# A nanobody against ribosomal protein bS18-alanine N-acetyltransferase

The target is [ribosomal protein bS18]-alanine N-acetyltransferase from Sulfurihydrogenibium.

Target sequence: MTFRPLNPTEKEIVKSFLRDIFEKDFDDSFFSENNNPTVLEINGEIIGFLSYFYILDEAELFLIAVKKEFQGLGYGKILLEYLLNKLKENNVKVCYLEVSSKNSRVINLYKKFGFYEYGYREKYYSNSDDAILMKKEL

Starting nanobody, numbered sequentially: EVQLVESGGGLVQAGGSLRLSCVASGISFSRLYAAWYRQPPGNERDWVATIARGGIIYADSVKGRFTVSRDNAKNTLYLQMNSLEPEDTATYYCWDYRLGIWGQGTLVTVSS

Here is the predicted structure of the unmutated complex.
């Protein structure tokens, strides 16, 4: 089990598995070097993806994803632990994120890690898909 | 293709105002993590301001005179520059942290 930077040649592999999970396309911003595109690899297979950045003492988690067939096995927790440890190592004081209000499983995972709601945006993702704004002090 | 395009630069007298724009195109999200930088003639690029989720942070040299805002519906970042001084003469660039790219720049010349 290995965390490593995404190789630029692997971008399309990750986009494909993200489409499989979310049934939509992700723009290139999630794969920009400044957004720390990071993969979780098991037995030579990319099974998880993390995209985040930080500036000064704050950070934002842009995307956390586990391949469909590997979901429900604790890998989402492992990805989130990796992120928070990296942010602490870099003296980050707060991490922000946005999540679909419909994604109760992921919201509950974030709450277990000490994220709390601080805002809400109606129709942020679509006319029927609102965003919950969450943050965690580090 | 993702691009940032700055506009609104020009010649202005000291004490005057200008409003710069930075339009992001080719993206599917409605917000920017971004910064304004400027490059005075013959000098290195200097940081001006950063927009982050926690707020907007300004360089001391522009605090109180410059204001950053944005219109997420237009994927546009603005820099309102007031009380301009000759030292503000520079090519102004926007930078996007998510995209990791610069715009082409827009020249601001402040004459005395």
């Amino acid at each position: 089990m290995t965390f490593r930077p995404l190789n630029p040649t692997e971008k399309e592999i990750v986009k494909s598995f993200l489409r499989d999970i979310f049934e939509k396309d992700f723009d290139d911003s999630f794969f920009s070097e400044n957004n720390n595109p990071t993969v979780l690899e098991i037995n030579g297979e990319i099974i998880g993806f993390l995209s985040y950045f930080y500036i000064l003492d704050e950070a934002e988690l842009f995307l956390i994803a586990v391949k469909k067939e590997f979901q429900g096995l604790g890998y989402g927790k492992i990805l989130l632990e990796y992120l928070l440890n990296k942010l602490k190592e870099n003296n980050v004081k707060v991490c922000y994120l946005e999540v679909s209000s419909k994604n109760s499983r992921v919201i509950n995972l974030y709450k277990k890690f000490g994220f709390y709601e601080y805002g809400y945006r109606e129709k942020y993702y679509s006319n029927s898909d609102d965003a919950i704004l969450m943050k965690k002090e580090l | 293709e993702v691009q940032l395009v700055e506009s609104g630069g020009g010649l202005v007298q000291a004490g005057g105002s200008l409003r710069l724009s930075c339009v992001a195109s080719g993206i599917s999200f409605s917000r920017l993590y971004a910064a304004w930088y400027r490059q005075p003639p013959g000098n290195e690029r200097d940081w001006v301001a950063t927009i982050a989720r926690g707020g907007i942070i300004y360089a001391d040299s522009v605090k109180g005179r410059f204001t950053v805002s944005r219109d997420n519906a237009k994927n546009t970042l603005y820099l309102q520059m007031n009380s301009l001084e000759p030292e503000d003469t520079a090519t102004y660039y926007c930078w996007d942290y998510r995209l990791g790219i610069w715009g082409q720049g827009t020249l601001v010349t402040v004459s005395s």

Every structure and binding outcome here comes from computation rather than experiment.

## The binder's CDR loops

The first candidate makes the CDR2 replacement G54->H, and predicted affinity is essentially unchanged. Neither it nor the starting design docks convincingly, so there are no contacts to interpret. The starting design remains the parent, the best design so far.

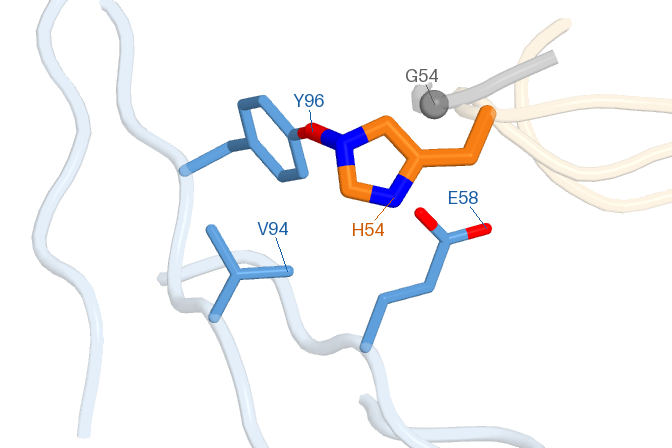
G54->H with target E58, V94 and Y96; close-ups show the old side chain in gray, the new in orange and target residues in blue. The close-ups each come from a single predicted structure, whose polar contacts are dashed; some don't hold up in repeat predictions, and the text doesn't count them.

With S28->R + Y33->K + G54->H, the predicted effect is negative. The binding mode remains uncertain. Since G54->H is neutral alone, suspicion falls on the CDR1 replacements, which add positive charge and remove an aromatic ring.

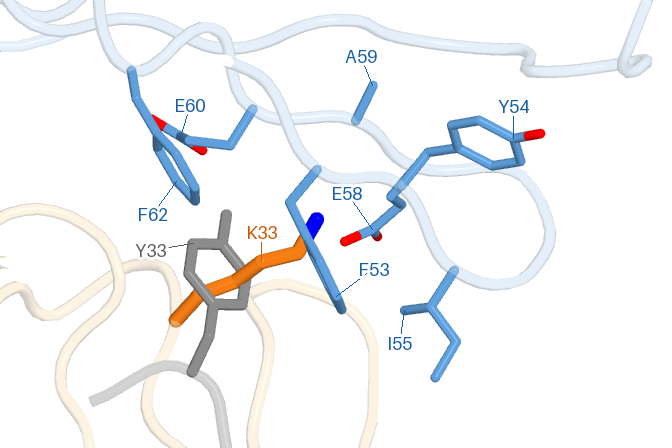
Y33->K with target F53, I55, E58, E60 and F62.

F29->H + Y97->F + L99->Q, spanning CDR1 and CDR3, leaves predicted affinity about level. The nanobody still lacks a reliable placement, so this says little about what these positions tolerate.

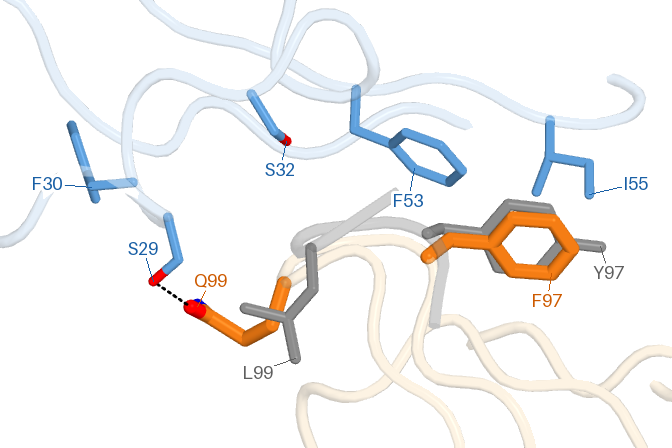
Y97->F + L99->Q with target S29, F30, S32, F53 and I55.

The candidate T50->W + A52->P + L99->Q is a poorer predicted binder. A bulky tryptophan and a rigid proline could each disturb CDR2, but without a dependable complex the cause is unresolved.

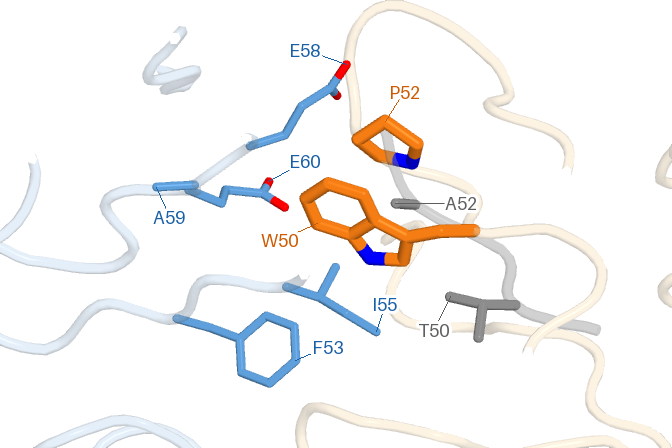
T50->W + A52->P with target F53, I55, E58, A59 and E60.

Predicted affinity decreases with Y33->N + G54->E. CDR1 loses a ring and CDR2 gains a negative charge, and again no trustworthy contacts distinguish their effects. The starting design stays the parent.

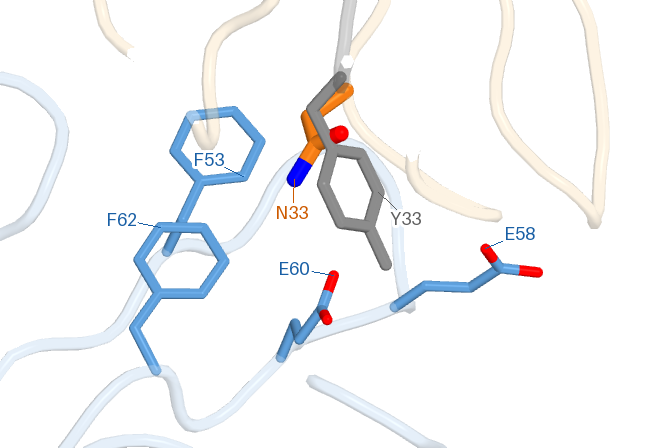
Y33->N with target F53, E58, E60 and F62.

## Around the target's E58 strand

For G55->S in CDR2, the predicted effect is positive. A well-defined complex now appears, with binder S55 hydrogen bonding to target E58 through both backbone and side chain. Serine offers a hydroxyl and restricts the backbone more than glycine does, and either property may help settle the loop. This candidate becomes the parent.

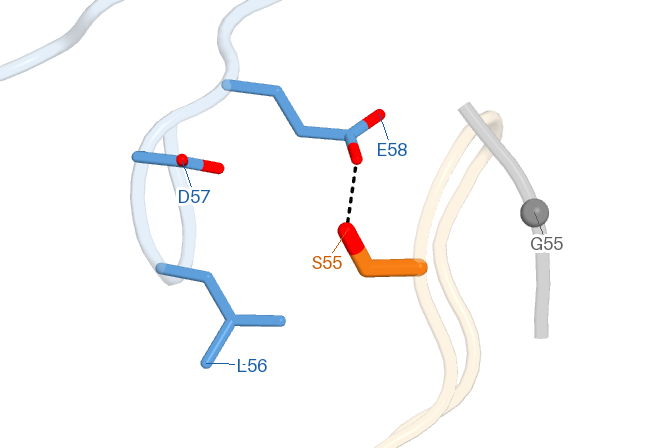
G55->S with target L56, D57 and E58.

With R31->K + Y33->H in CDR1, predicted affinity decreases sharply. In the parent, binder R31 forms a salt bridge with target E98, while binder Y33 rests against target F53 and E60 and hydrogen bonds to the latter. The candidate loses its defined placement. Lysine keeps the charge but not arginine's geometry, and histidine offers a smaller, more polar ring, so either could be responsible.

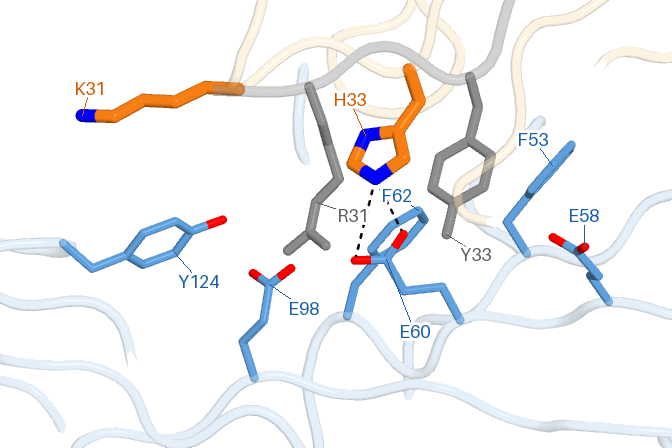
R31->K + Y33->H with target F53, E60, F62 and E98.

G54->T has a neutral predicted effect. Binder T54 keeps glycine's backbone hydrogen bond to target E58 and adds one from its side chain. An extra hydrogen bond need not pay, perhaps because both partners must give up water to form it. The parent keeps glycine.

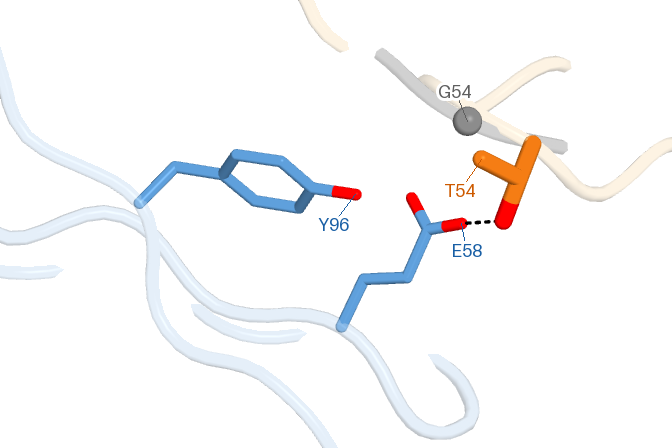
G54->T with target E58 and Y96.

A52->V makes a poorer predicted binder. The parent's A52, in CDR2, fits against target E58, whereas with valine the complex becomes uncertain. This lone replacement suggests there is too little room for a branched side chain.

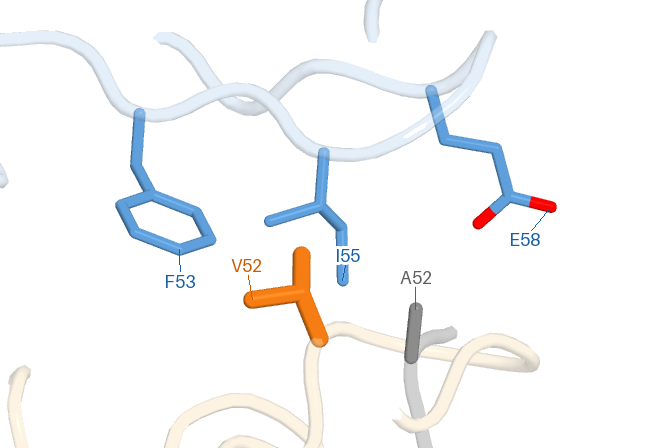
A52->V with target F53, I55 and E58.

Predicted affinity holds steady with S55->Q + L99->F + G100->R. Binder Q55 retains serine's hydrogen bonds to target E58, bonds to D57 as well and lies against L56. In CDR3, binder F99 and R100 turn glancing contacts with target S29 and N34, respectively, into closer ones. However, hydrogen bonds from binder S30 to target R121 and from the binder R98 backbone to target N35 disappear. Gains and losses may cancel, and the parent stands.

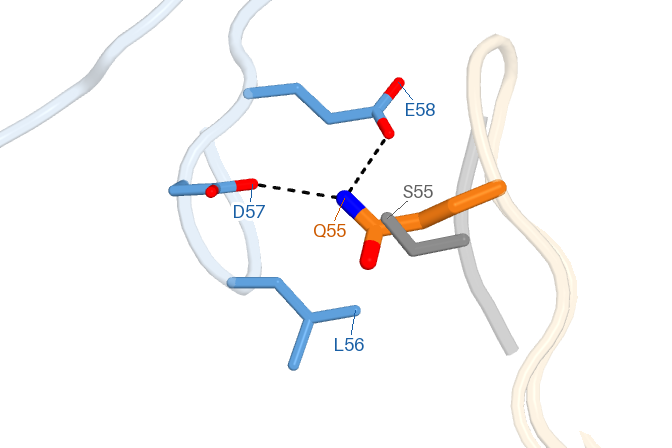
S55->Q with target L56, D57 and E58.

The candidate S30->N + G54->R is a better predicted binder. In CDR1, serine's hydrogen bond to target R121 gives way to a faint contact. Binder R54 keeps the backbone bond to target E58, adds a salt bridge with D57 and lays its long side chain against E58 and V94. A positive charge suits this acidic patch and is the likelier source of the gain, though neither replacement is tested alone. Both pass into the new parent.

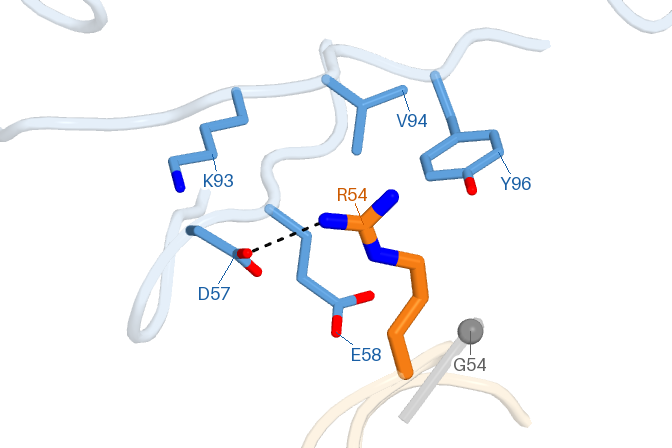
G54->R with target D57, E58, K93, V94 and Y96.

R53->V in CDR2 makes little difference to predicted affinity. Valine gives up arginine's salt bridges with target E60 and E98 and its hydrogen bond to Y118, but preserves the backbone bond to E58 and the contact with Y96. Binder N30 also gains a backbone hydrogen bond to target Y124. The retained contacts may matter more than the charge. Arginine stays in the parent.

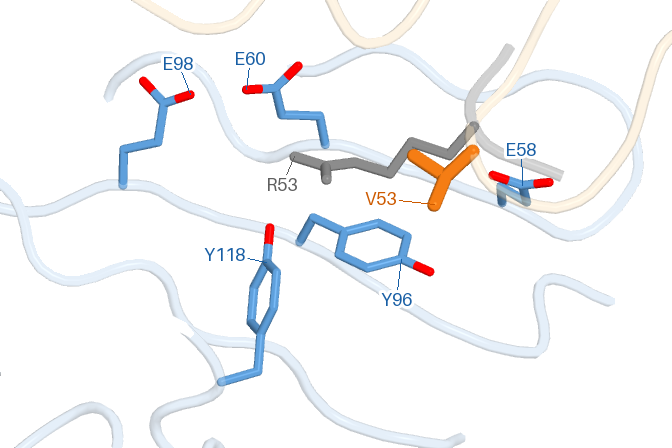
R53->V with target E58, E60, Y96, E98 and Y118.

## The CDR1 and CDR3 contacts

With F29->M in CDR1, the predicted effect is negligible. Either side chain only grazes target Y124, consistent with a peripheral position. Binder S55 loses its hydrogen bonds to target E58, and the contacts do not explain why this costs so little.

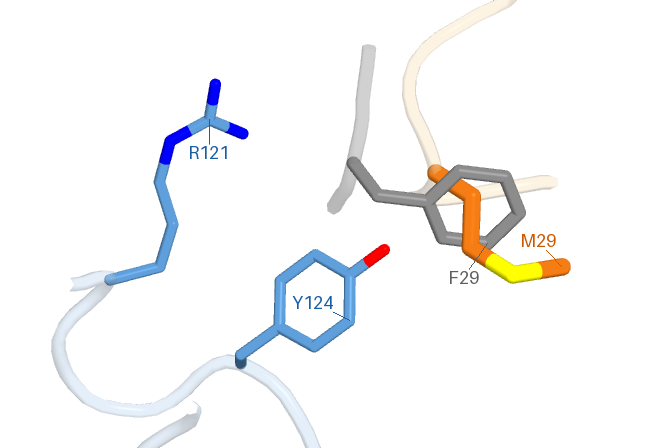
F29->M with target R121 and Y124.

The CDR3 replacement R98->W yields a comparable predicted binder. Binder R98 leans on target F62, and tryptophan extends that contact to S29, F30 and N35. A broad ring suits aromatic neighbours, yet covering more surface brings no clear advantage, and the parent is retained.

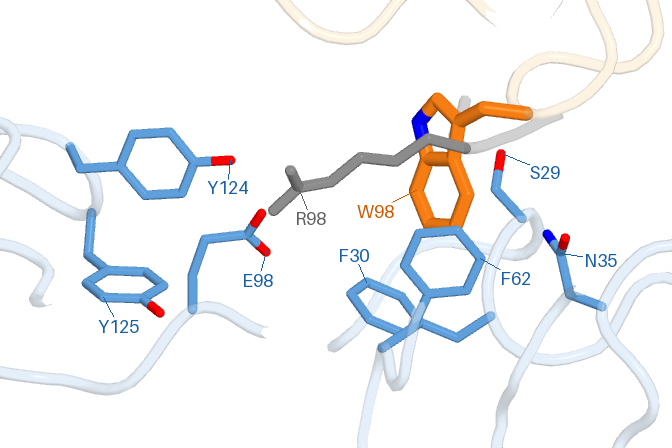
R98->W with target S29, F30, N35 and F62.

For W95->S + R98->Y, the predicted effect is strongly negative. The parent's W95 only brushes target N34 and its R98 meets target F62, while the candidate has no reliable docking. Because position 98 accepts tryptophan, W95->S is the stronger suspect. That large residue at the base of CDR3 may support the loop's shape, although tyrosine at 98 is not cleared.

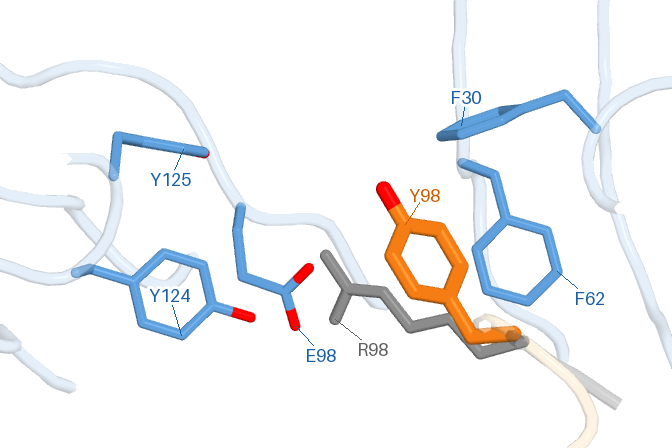
R98->Y with target F30, F62, E98, Y124 and Y125.

## Across the target's strands and helix

Predicted affinity increases greatly with L32->I + A52->G + G100->A, one replacement in each CDR. Binder G100 had no lasting contact, but A100 sits against target F30 and makes a backbone hydrogen bond to S29, both in a helix. Binder G52 touches target I55 and E58 only lightly, and binder I32 loses leucine's faint contact with target E98.

The surrounding interface shifts too. Binder Y33 moves its hydrogen bond from target E60 to E58, framework Y37 bonds to target N34, and binder T50 meets target F53, while binder R54 loses its packing against target E58 and V94. Less bulk at 52 may allow a better seating, which would fit the valine result, but no replacement can take sole credit. All three enter the parent.

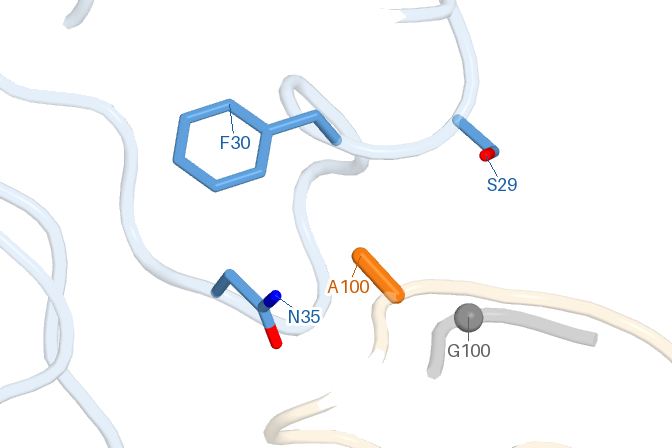
G100->A with target S29, F30 and N35.

Y33->F has a positive predicted effect. Removing the hydroxyl sacrifices the hydrogen bond to target E58, but the ring stays against target F53, I55, E58 and E60 and now reaches A59. Binder I32 settles against target E60 and Y96, and binder N30 against target L133. Binder R53 loses its salt bridge with target E60 and its packing against E58, and binder R98 its packing against E60. The site appears to favor a nonpolar ring, consistent with the setbacks of the candidates carrying lysine, asparagine or histidine here. This candidate becomes the parent.

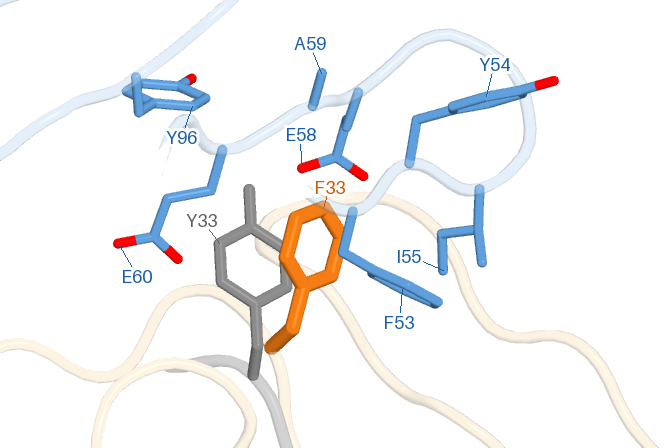
Y33->F with target F53, I55, E58, A59 and E60.

S28->N + F29->Y + R53->V leaves predicted affinity much as it is. Binder residues 28 and 29 stay beside target Y124, with N28 also skimming target R121. Binder V53 again keeps the backbone bond to target E58 and the contact with Y96, while dropping the bond to Y118. Binder R98 regains packing against target E60, and binder W95 loses it against target N34. These positions seem tolerant, and the parent is kept.

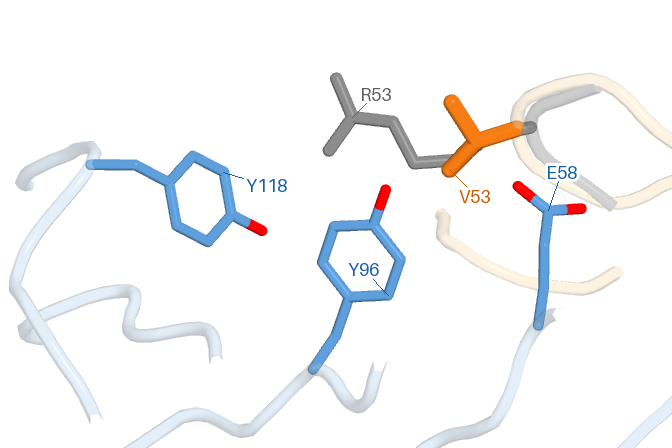
R53->V with target E58, Y96 and Y118.

## The whole interface

The best design carries S30->N + L32->I + Y33->F + A52->G + G54->R + G55->S + G100->A. It is a far better predicted binder than the starting design, and its interface is modelled with confidence.

Final nanobody: EVQLVESGGGLVQAGGSLRLSCVASGISFNRIFAAWYRQPPGNERDWVATIGRRSIIYADSVKGRFTVSRDNAKNTLYLQMNSLEPEDTATYYCWDYRLAIWGQGTLVTVSS

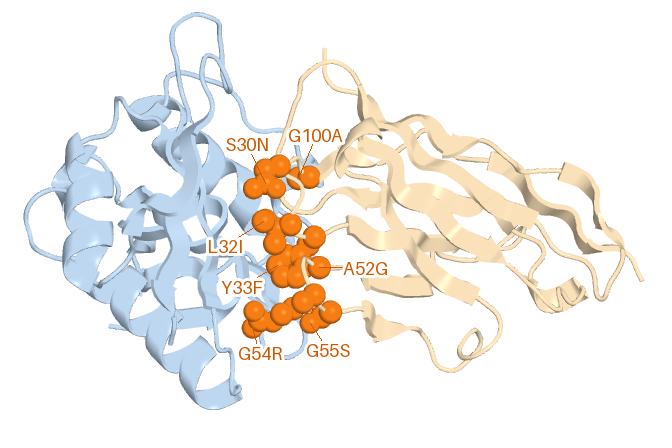
The final complex, with the target in pale blue, the binder in pale orange and side chains that differ from the start as orange spheres.

The predictions favor an interface centred on the target's stretch from F53 to F62. Binder position 33 does best with a nonpolar aromatic ring against target F53, I55 and A59, flanked by binder I32, T50 and I57. Binder residues 53 to 55 hold target E58 through backbone hydrogen bonds. The favored CDR2 has a tiny residue at 52, a positive side chain at 54 facing target D57, and a hydrogen-bonding one such as serine at 55.

In CDR3, the predictions favor keeping binder W95 near target S32 and N34, Y97 against target F53 and F62, and a small alanine at 100 against the helix. Binder R98 forms salt bridges with target E60 and E98 in the final model, although tryptophan serves about as well in an earlier parent. Binder positions 29 and 53 also tolerate other side chains.

The clearest thing to avoid is added bulk at binder position 52. Polar or charged replacements for the ring at 33, lysine at 31 and a small residue at 95 also look unfavorable, though that evidence comes only from combined replacements.